Scientist: The target is a MarR family transcriptional regulator from Methanomicrobiales: MYDLVSFVGRGGVRRRVIKGLIKPNSPTDLAKQLDIERSTVSRVILELAEKGLVECLTPDSRMGRYYRTTEIGRKVIDVIEGKGE

The starting nanobody, numbered sequentially rather than by an antibody scheme, is: QVQLVESGGGLVQAGGSLRLSCAASGYTSNVLVYGWFRQAPGKEREGVAAMIVENGTELYADSVKGRFTISRDKGKNTVYLQMDSLKPEDTATYYCAARVRLSSGKLEYQWGQGTQVTVSS

All structures and effects discussed here are computed predictions, not measurements.

What do N55M in CDR2 and R101N in CDR3 do?

Colleague: Predicted binding is reduced. Binder Met55 rests against target Lys23 and Pro24, where asparagine only grazed Pro24. Binder Asn101 removes a positive charge near target Arg68, but gives up the salt bridge to target Glu55. That loss may outweigh the gains, though the mutations aren't separated.

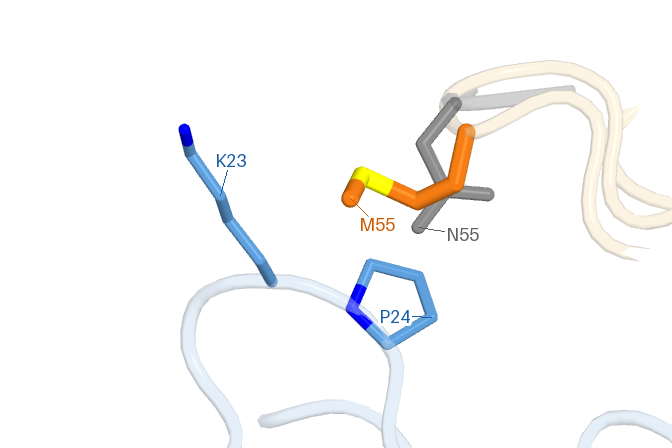
N55M near target Lys23 and Pro24, with the old side chain gray, the new one orange and target residues blue. Here and below, any dashes link polar atoms that lie close in one sampled model; a bond that most other predictions lack is treated as absent in the text.

Scientist: How about L107Y in CDR3?

Colleague: This mutant is expected to be a weaker binder. Leucine packs against target Glu55, whereas tyrosine hydrogen-bonds to it. Packing may be worth more here than a polar bond that competes with water.

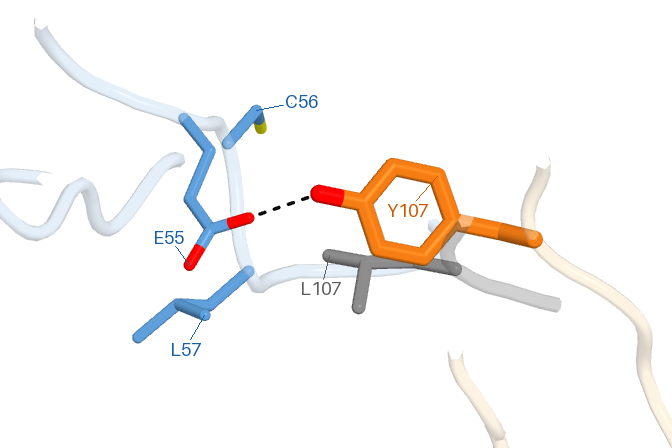
L107Y beside target Glu55, Cys56 and Leu57.

Scientist: And E54Y in CDR2 with R99L in CDR3?

Colleague: The predicted effect is strongly negative. In the parent, Glu54 touches target Pro24 and forms a salt bridge with Arg68, while binder Arg99 lies against target Pro59. The mutant cannot be placed reliably, so the lost charge pair is only a possible cause.

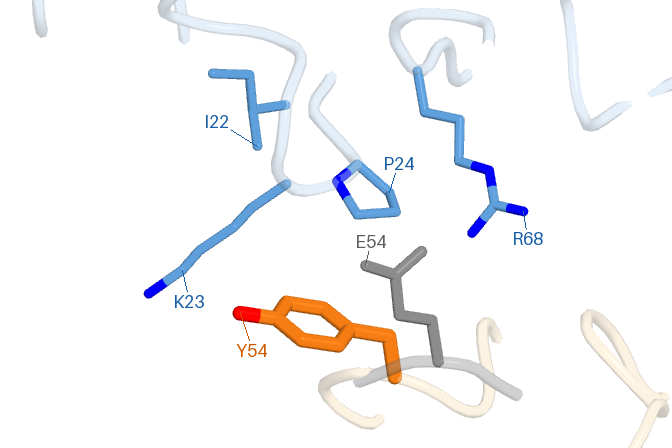
E54Y with target Pro24 and Arg68.

Scientist: What happens with I52T and L59F, both in CDR2?

Colleague: Predicted binding is greatly reduced. The parent's Ile52 sits against target Pro24, Leu57 and Tyr66, and its Leu59 against target Thr58 and Tyr66. No dependable arrangement emerges for the mutant. Threonine may be too small and polar for this largely hydrophobic patch, or phenylalanine too bulky.

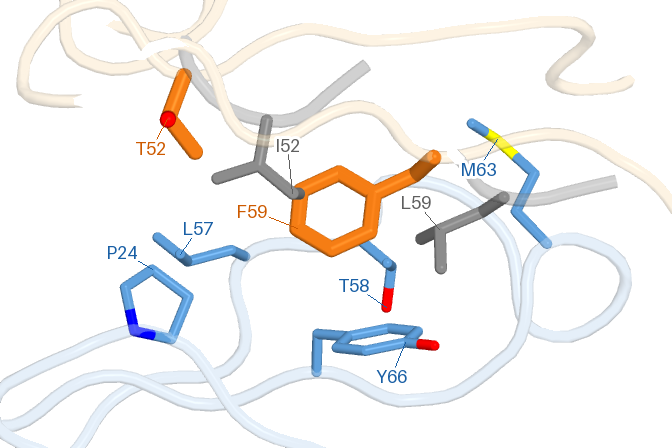
I52T and L59F among target Pro24, Leu57, Thr58 and Tyr66.

Scientist: What about A50K in CDR2 and R99F in CDR3?

Colleague: The pair is predicted to boost binding, and this mutant becomes the parent. Binder Lys50 keeps alanine's contact with target Met63 and adds a salt bridge to Asp60. Binder Phe99 covers target Leu57 as well as Pro59, a nonpolar surface suited to a ring. Either mutation could be responsible. In the framework, Ala61 gains contact with target Met63, while Glu46 stops packing against target Arg62.

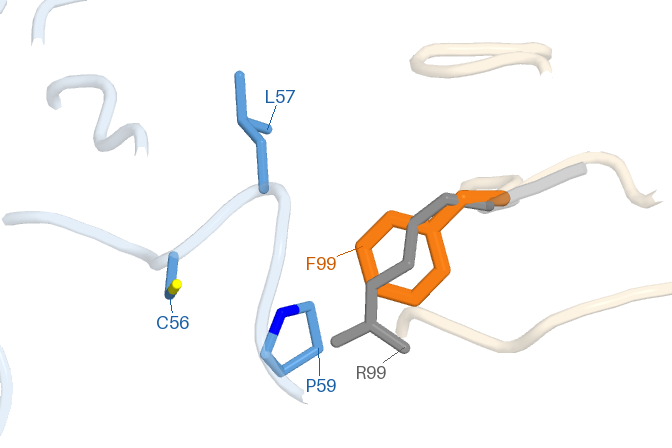
R99F beside target Leu57 and Pro59.

Scientist: How does V33N in CDR1 fare alongside L59V?

Colleague: The predicted effect is negative. Binder position 33 trades packing against target Leu57 for a hydrogen bond to its backbone. Binder Val59 keeps target Tyr66 but shifts from Thr58 to Met63 and Gly64, and the framework contact with Met63 goes. Placing a polar amide beside leucine may be the cost, but neither mutation is isolated.

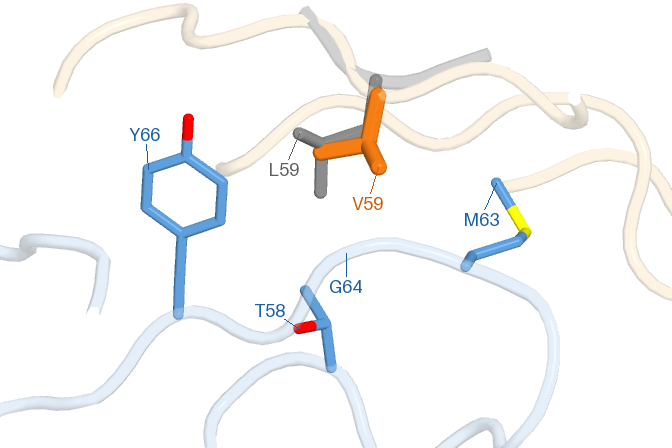
L59V with target Thr58, Met63, Gly64 and Tyr66.

Scientist: And I52W together with Y109D in CDR3?

Colleague: That is expected to be a much weaker binder. The parent's Tyr109 packs against and hydrogen-bonds to target Asp60, which an aspartate could repel. Tryptophan could also overfill the space that binder Ile52 occupies. Both ideas are inferences, since the mutant's placement is uncertain.

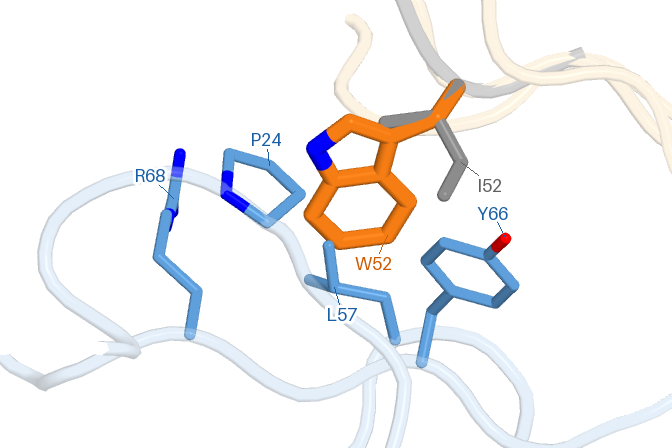
I52W laid onto the parent's pose, near target Pro24, Leu57, Tyr66 and Arg68.

Scientist: What does L32Q in CDR1 do alone?

Colleague: Predicted binding is improved, so it is carried forward. Leucine touched target Leu57, while glutamine hydrogen-bonds to target Arg68, and binder Leu107 regains its packing against target Glu55. A neutral amide plausibly suits a spot within reach of arginine's hydrogen-bond donors.

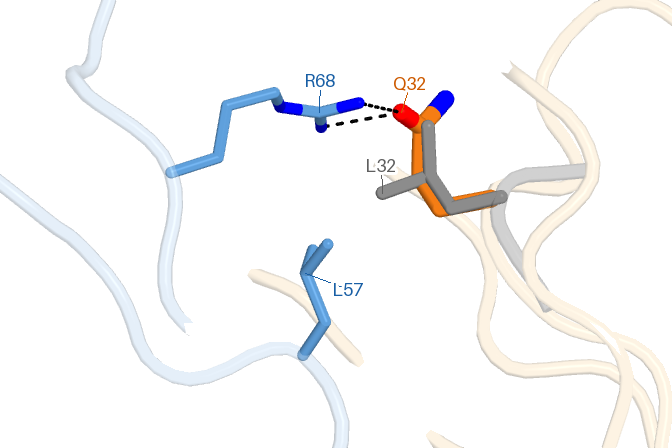
L32Q with target Leu57 and Arg68.

Scientist: Suppose L59V is paired with L107T?

Colleague: Together they are predicted to diminish binding sharply. Binder Val59 again exchanges target Thr58 for Gly64, with binder Lys50 picking up Thr58. Binder Thr107 hardly reaches target Glu55, so losing leucine's packing there may contribute.

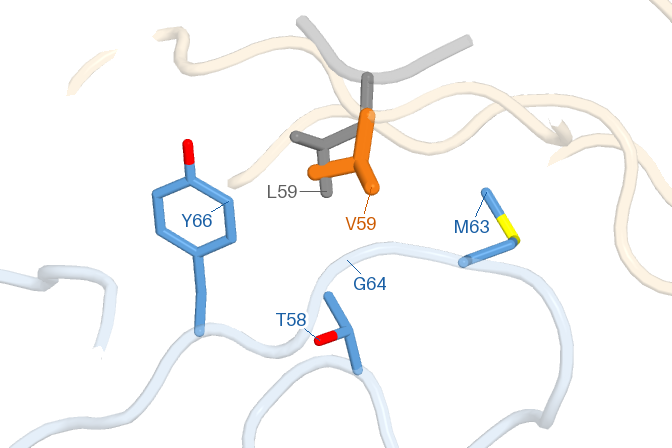
L59V near target Thr58, Met63, Gly64 and Tyr66.

Scientist: And L59V with its CDR2 neighbor T57I?

Colleague: The predicted effect is positive, making this the new parent. Threonine touched only target Tyr66, whereas isoleucine spans Tyr66 and Pro24. Binder Val59 shifts as before, and binder Lys50 adds packing against target Thr58 and Asp60. Extra hydrophobic coverage from isoleucine is a reasonable explanation, although valine's share is unknown.

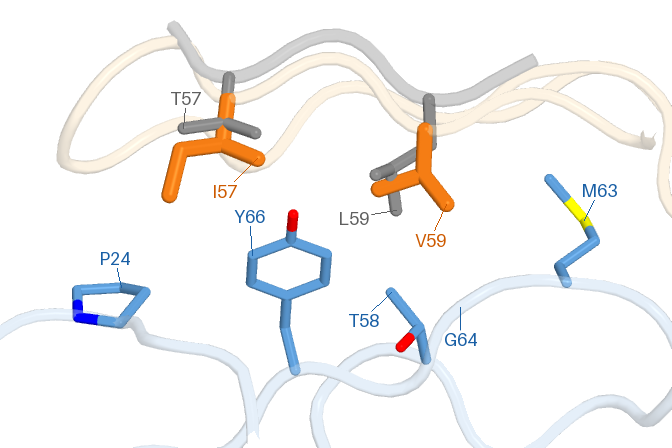
T57I and L59V against target Pro24, Met63, Gly64 and Tyr66.

Scientist: What comes of R101Y?

Colleague: Predicted binding is essentially unchanged, and the parent stays. Arginine pairs with target Glu55 but sits near the like-charged Arg68. Tyrosine hydrogen-bonds to both and packs against Glu55, which looks like an even trade. The earlier asparagine, by contrast, left Glu55 unengaged.

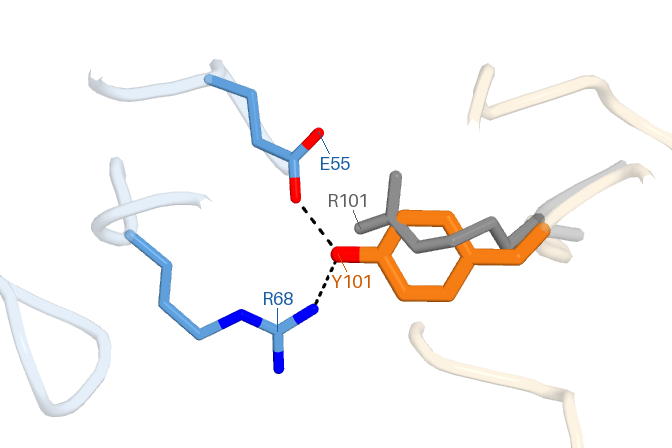
R101Y with target Glu55 and Arg68.

Scientist: What about L107I?

Colleague: It is expected to be a far weaker binder. Isoleucine only brushes target Glu55 and Cys56. Target Asp60 also loses its packing with binder Phe37 and Lys50, along with the salt bridge. Branching closer to the backbone may fit poorly and shift the wider interface, despite the identical size.

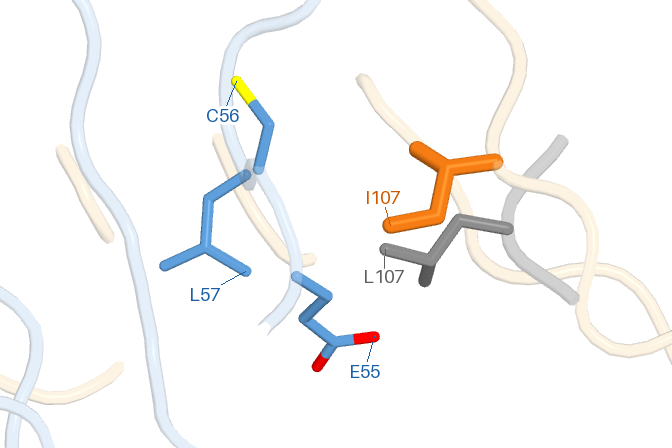
L107I beside target Glu55, Cys56 and Leu57.

Scientist: What if Q32L and I57T restore two starting residues?

Colleague: Predicted binding is reduced. Binder Leu32 cannot hydrogen-bond to target Arg68, and binder Thr57 no longer covers target Pro24. Target Asp60 gains a bond to the backbone of binder Gly47 but loses binder Phe37 and Lys50. This fits the earlier gains with glutamine and isoleucine.

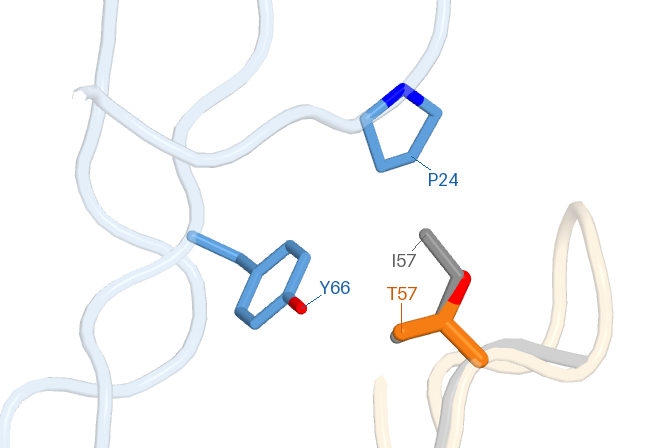
I57T near target Pro24 and Tyr66.

Scientist: How do V33F and L107F fare?

Colleague: Their predicted effect is strongly negative. The parent's Val33 meets target Leu57, and its Leu107 meets target Glu55. Rings may be too large for either spot, but there is no trustworthy model of this complex to confirm it.

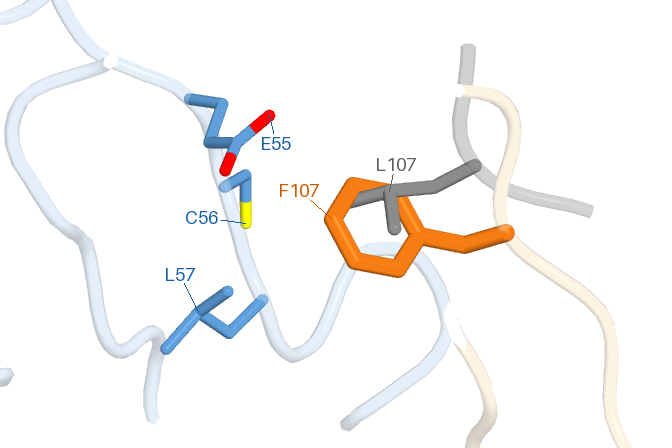
L107F with target Glu55, Cys56 and Leu57.

Scientist: And I57W with Y109S?

Colleague: They are predicted to diminish binding greatly, and the nanobody's position becomes unclear. Tryptophan may crowd target Pro24 and Tyr66, where isoleucine fits, while serine is probably too short to keep tyrosine's hydrogen bond to target Asp60.

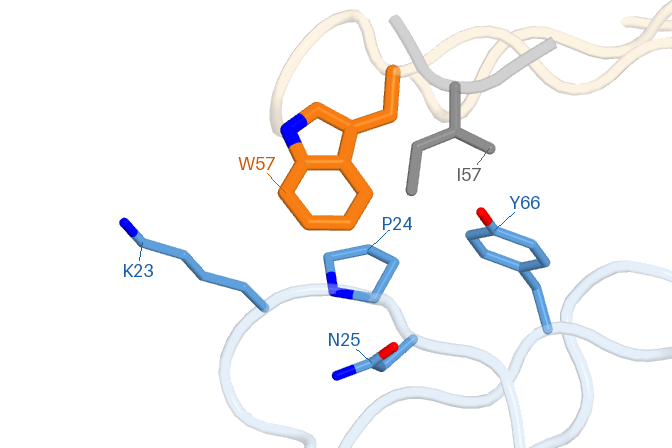
I57W near target Lys23, Pro24, Asn25 and Tyr66.

Scientist: What does Y109L do by itself?

Colleague: Predicted binding is much reduced. Leucine has no hydroxyl for target Asp60 and finds no lasting contact. Binder Phe37 and Lys50 stop packing against Asp60, and binder Phe99 leaves target Leu57. The tyrosine therefore seems to steady neighboring contacts besides making its own.

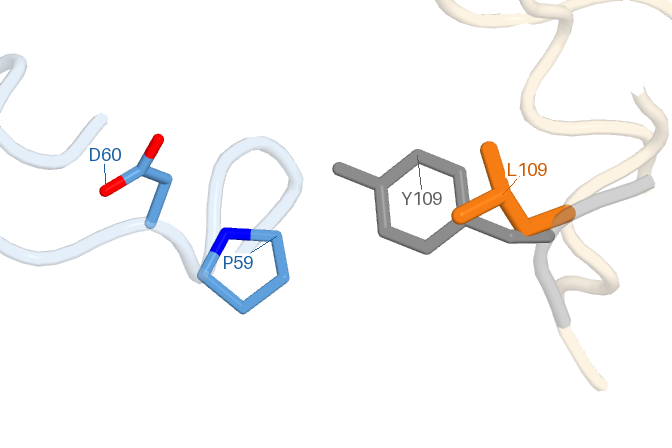
Y109L beside target Pro59 and Asp60.

Scientist: How about L107I combined with Y109G?

Colleague: This mutant is expected to be a much weaker binder. Binder position 107 moves from target Glu55 to Leu57 and Pro59, and glycine scarcely meets target Asp60. Binder Lys50 gives up its salt bridge for hydrogen bonds to target Ser61 and the Gly64 backbone. The new contacts apparently cannot replace the hold on Asp60.

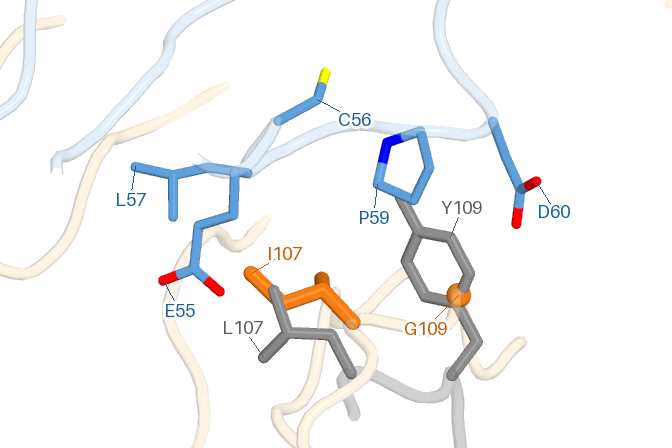
L107I and Y109G with target Glu55, Leu57, Pro59 and Asp60.

Scientist: And L107T alone?

Colleague: The predicted effect is negative. Threonine just skims target Glu55, and target Asp60 again swaps binder Phe37 and Lys50 for the Gly47 backbone. Like isoleucine, threonine branches near the backbone, which suggests that leucine's shape matters.

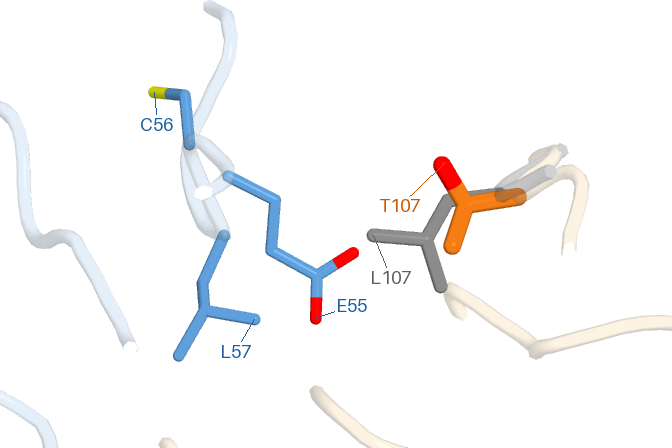
L107T near target Glu55, Cys56 and Leu57.

Scientist: What happens with I52M and L107Y?

Colleague: Predicted binding is severely reduced. The modelled complex is too uncertain for contacts to explain why. L107Y was unfavorable alone in the starting design, and flexible methionine may fit target Pro24, Leu57 and Tyr66 less snugly than isoleucine.

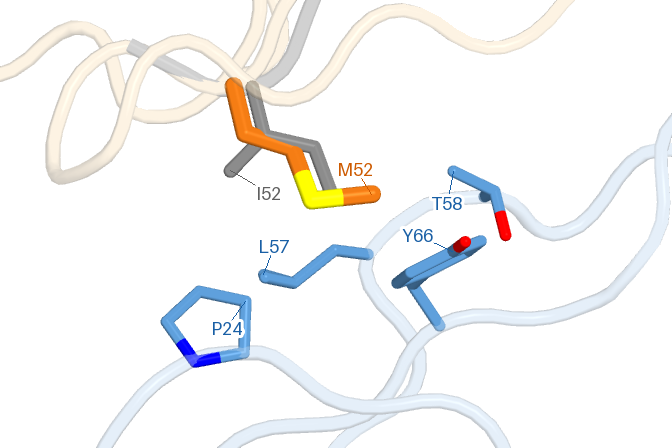
I52M among target Pro24, Leu57, Thr58 and Tyr66.

Scientist: Which design is best overall?

Colleague: The one carrying L32Q, A50K, T57I, L59V and R99F is expected to be a far stronger binder than the start, and its interface is modelled with confidence. Its sequence is: QVQLVESGGGLVQAGGSLRLSCAASGYTSNVQVYGWFRQAPGKEREGVAKMIVENGIEVYADSVKGRFTISRDKGKNTVYLQMDSLKPEDTATYYCAAFVRLSSGKLEYQWGQGTQVTVSS

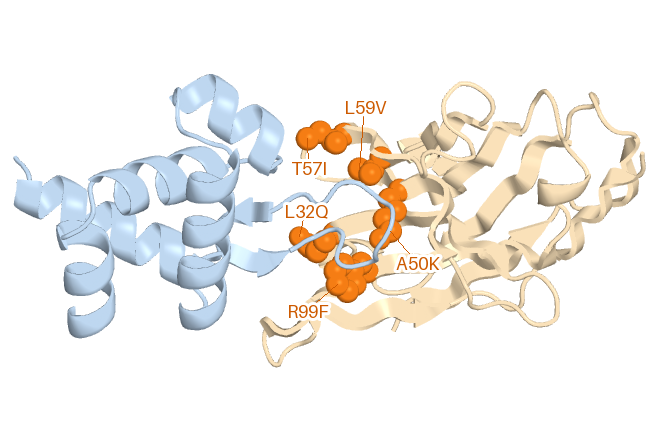
The final complex, with the target pale blue, the binder pale orange and side chains that differ from the start as orange spheres.

Scientist: So what does this target want from a binder?

Colleague: The predictions favor hydrophobic packing flanked by matched polar groups. Binder Val33, Ile52, Ile57 and Val59 supply modest aliphatic side chains for target Pro24, Leu57, Met63 and Tyr66, while binder Phe99 covers target Leu57 and Pro59. Target Asp60 is best served by a positive charge from binder Lys50, a hydrogen bond from Tyr109 and packing from framework Phe37. Target Arg68 takes an amide and an acid, binder Gln32 and Glu54. Beside target Glu55, the predictions favor leucine specifically at binder position 107, and accept arginine or tyrosine at 101.

They argue most directly against replacing binder Leu107 or Tyr109. Changing binder Val33, Ile52 or Glu54, or putting tryptophan at its position 57, also looks unfavorable, though that evidence comes only from paired mutations.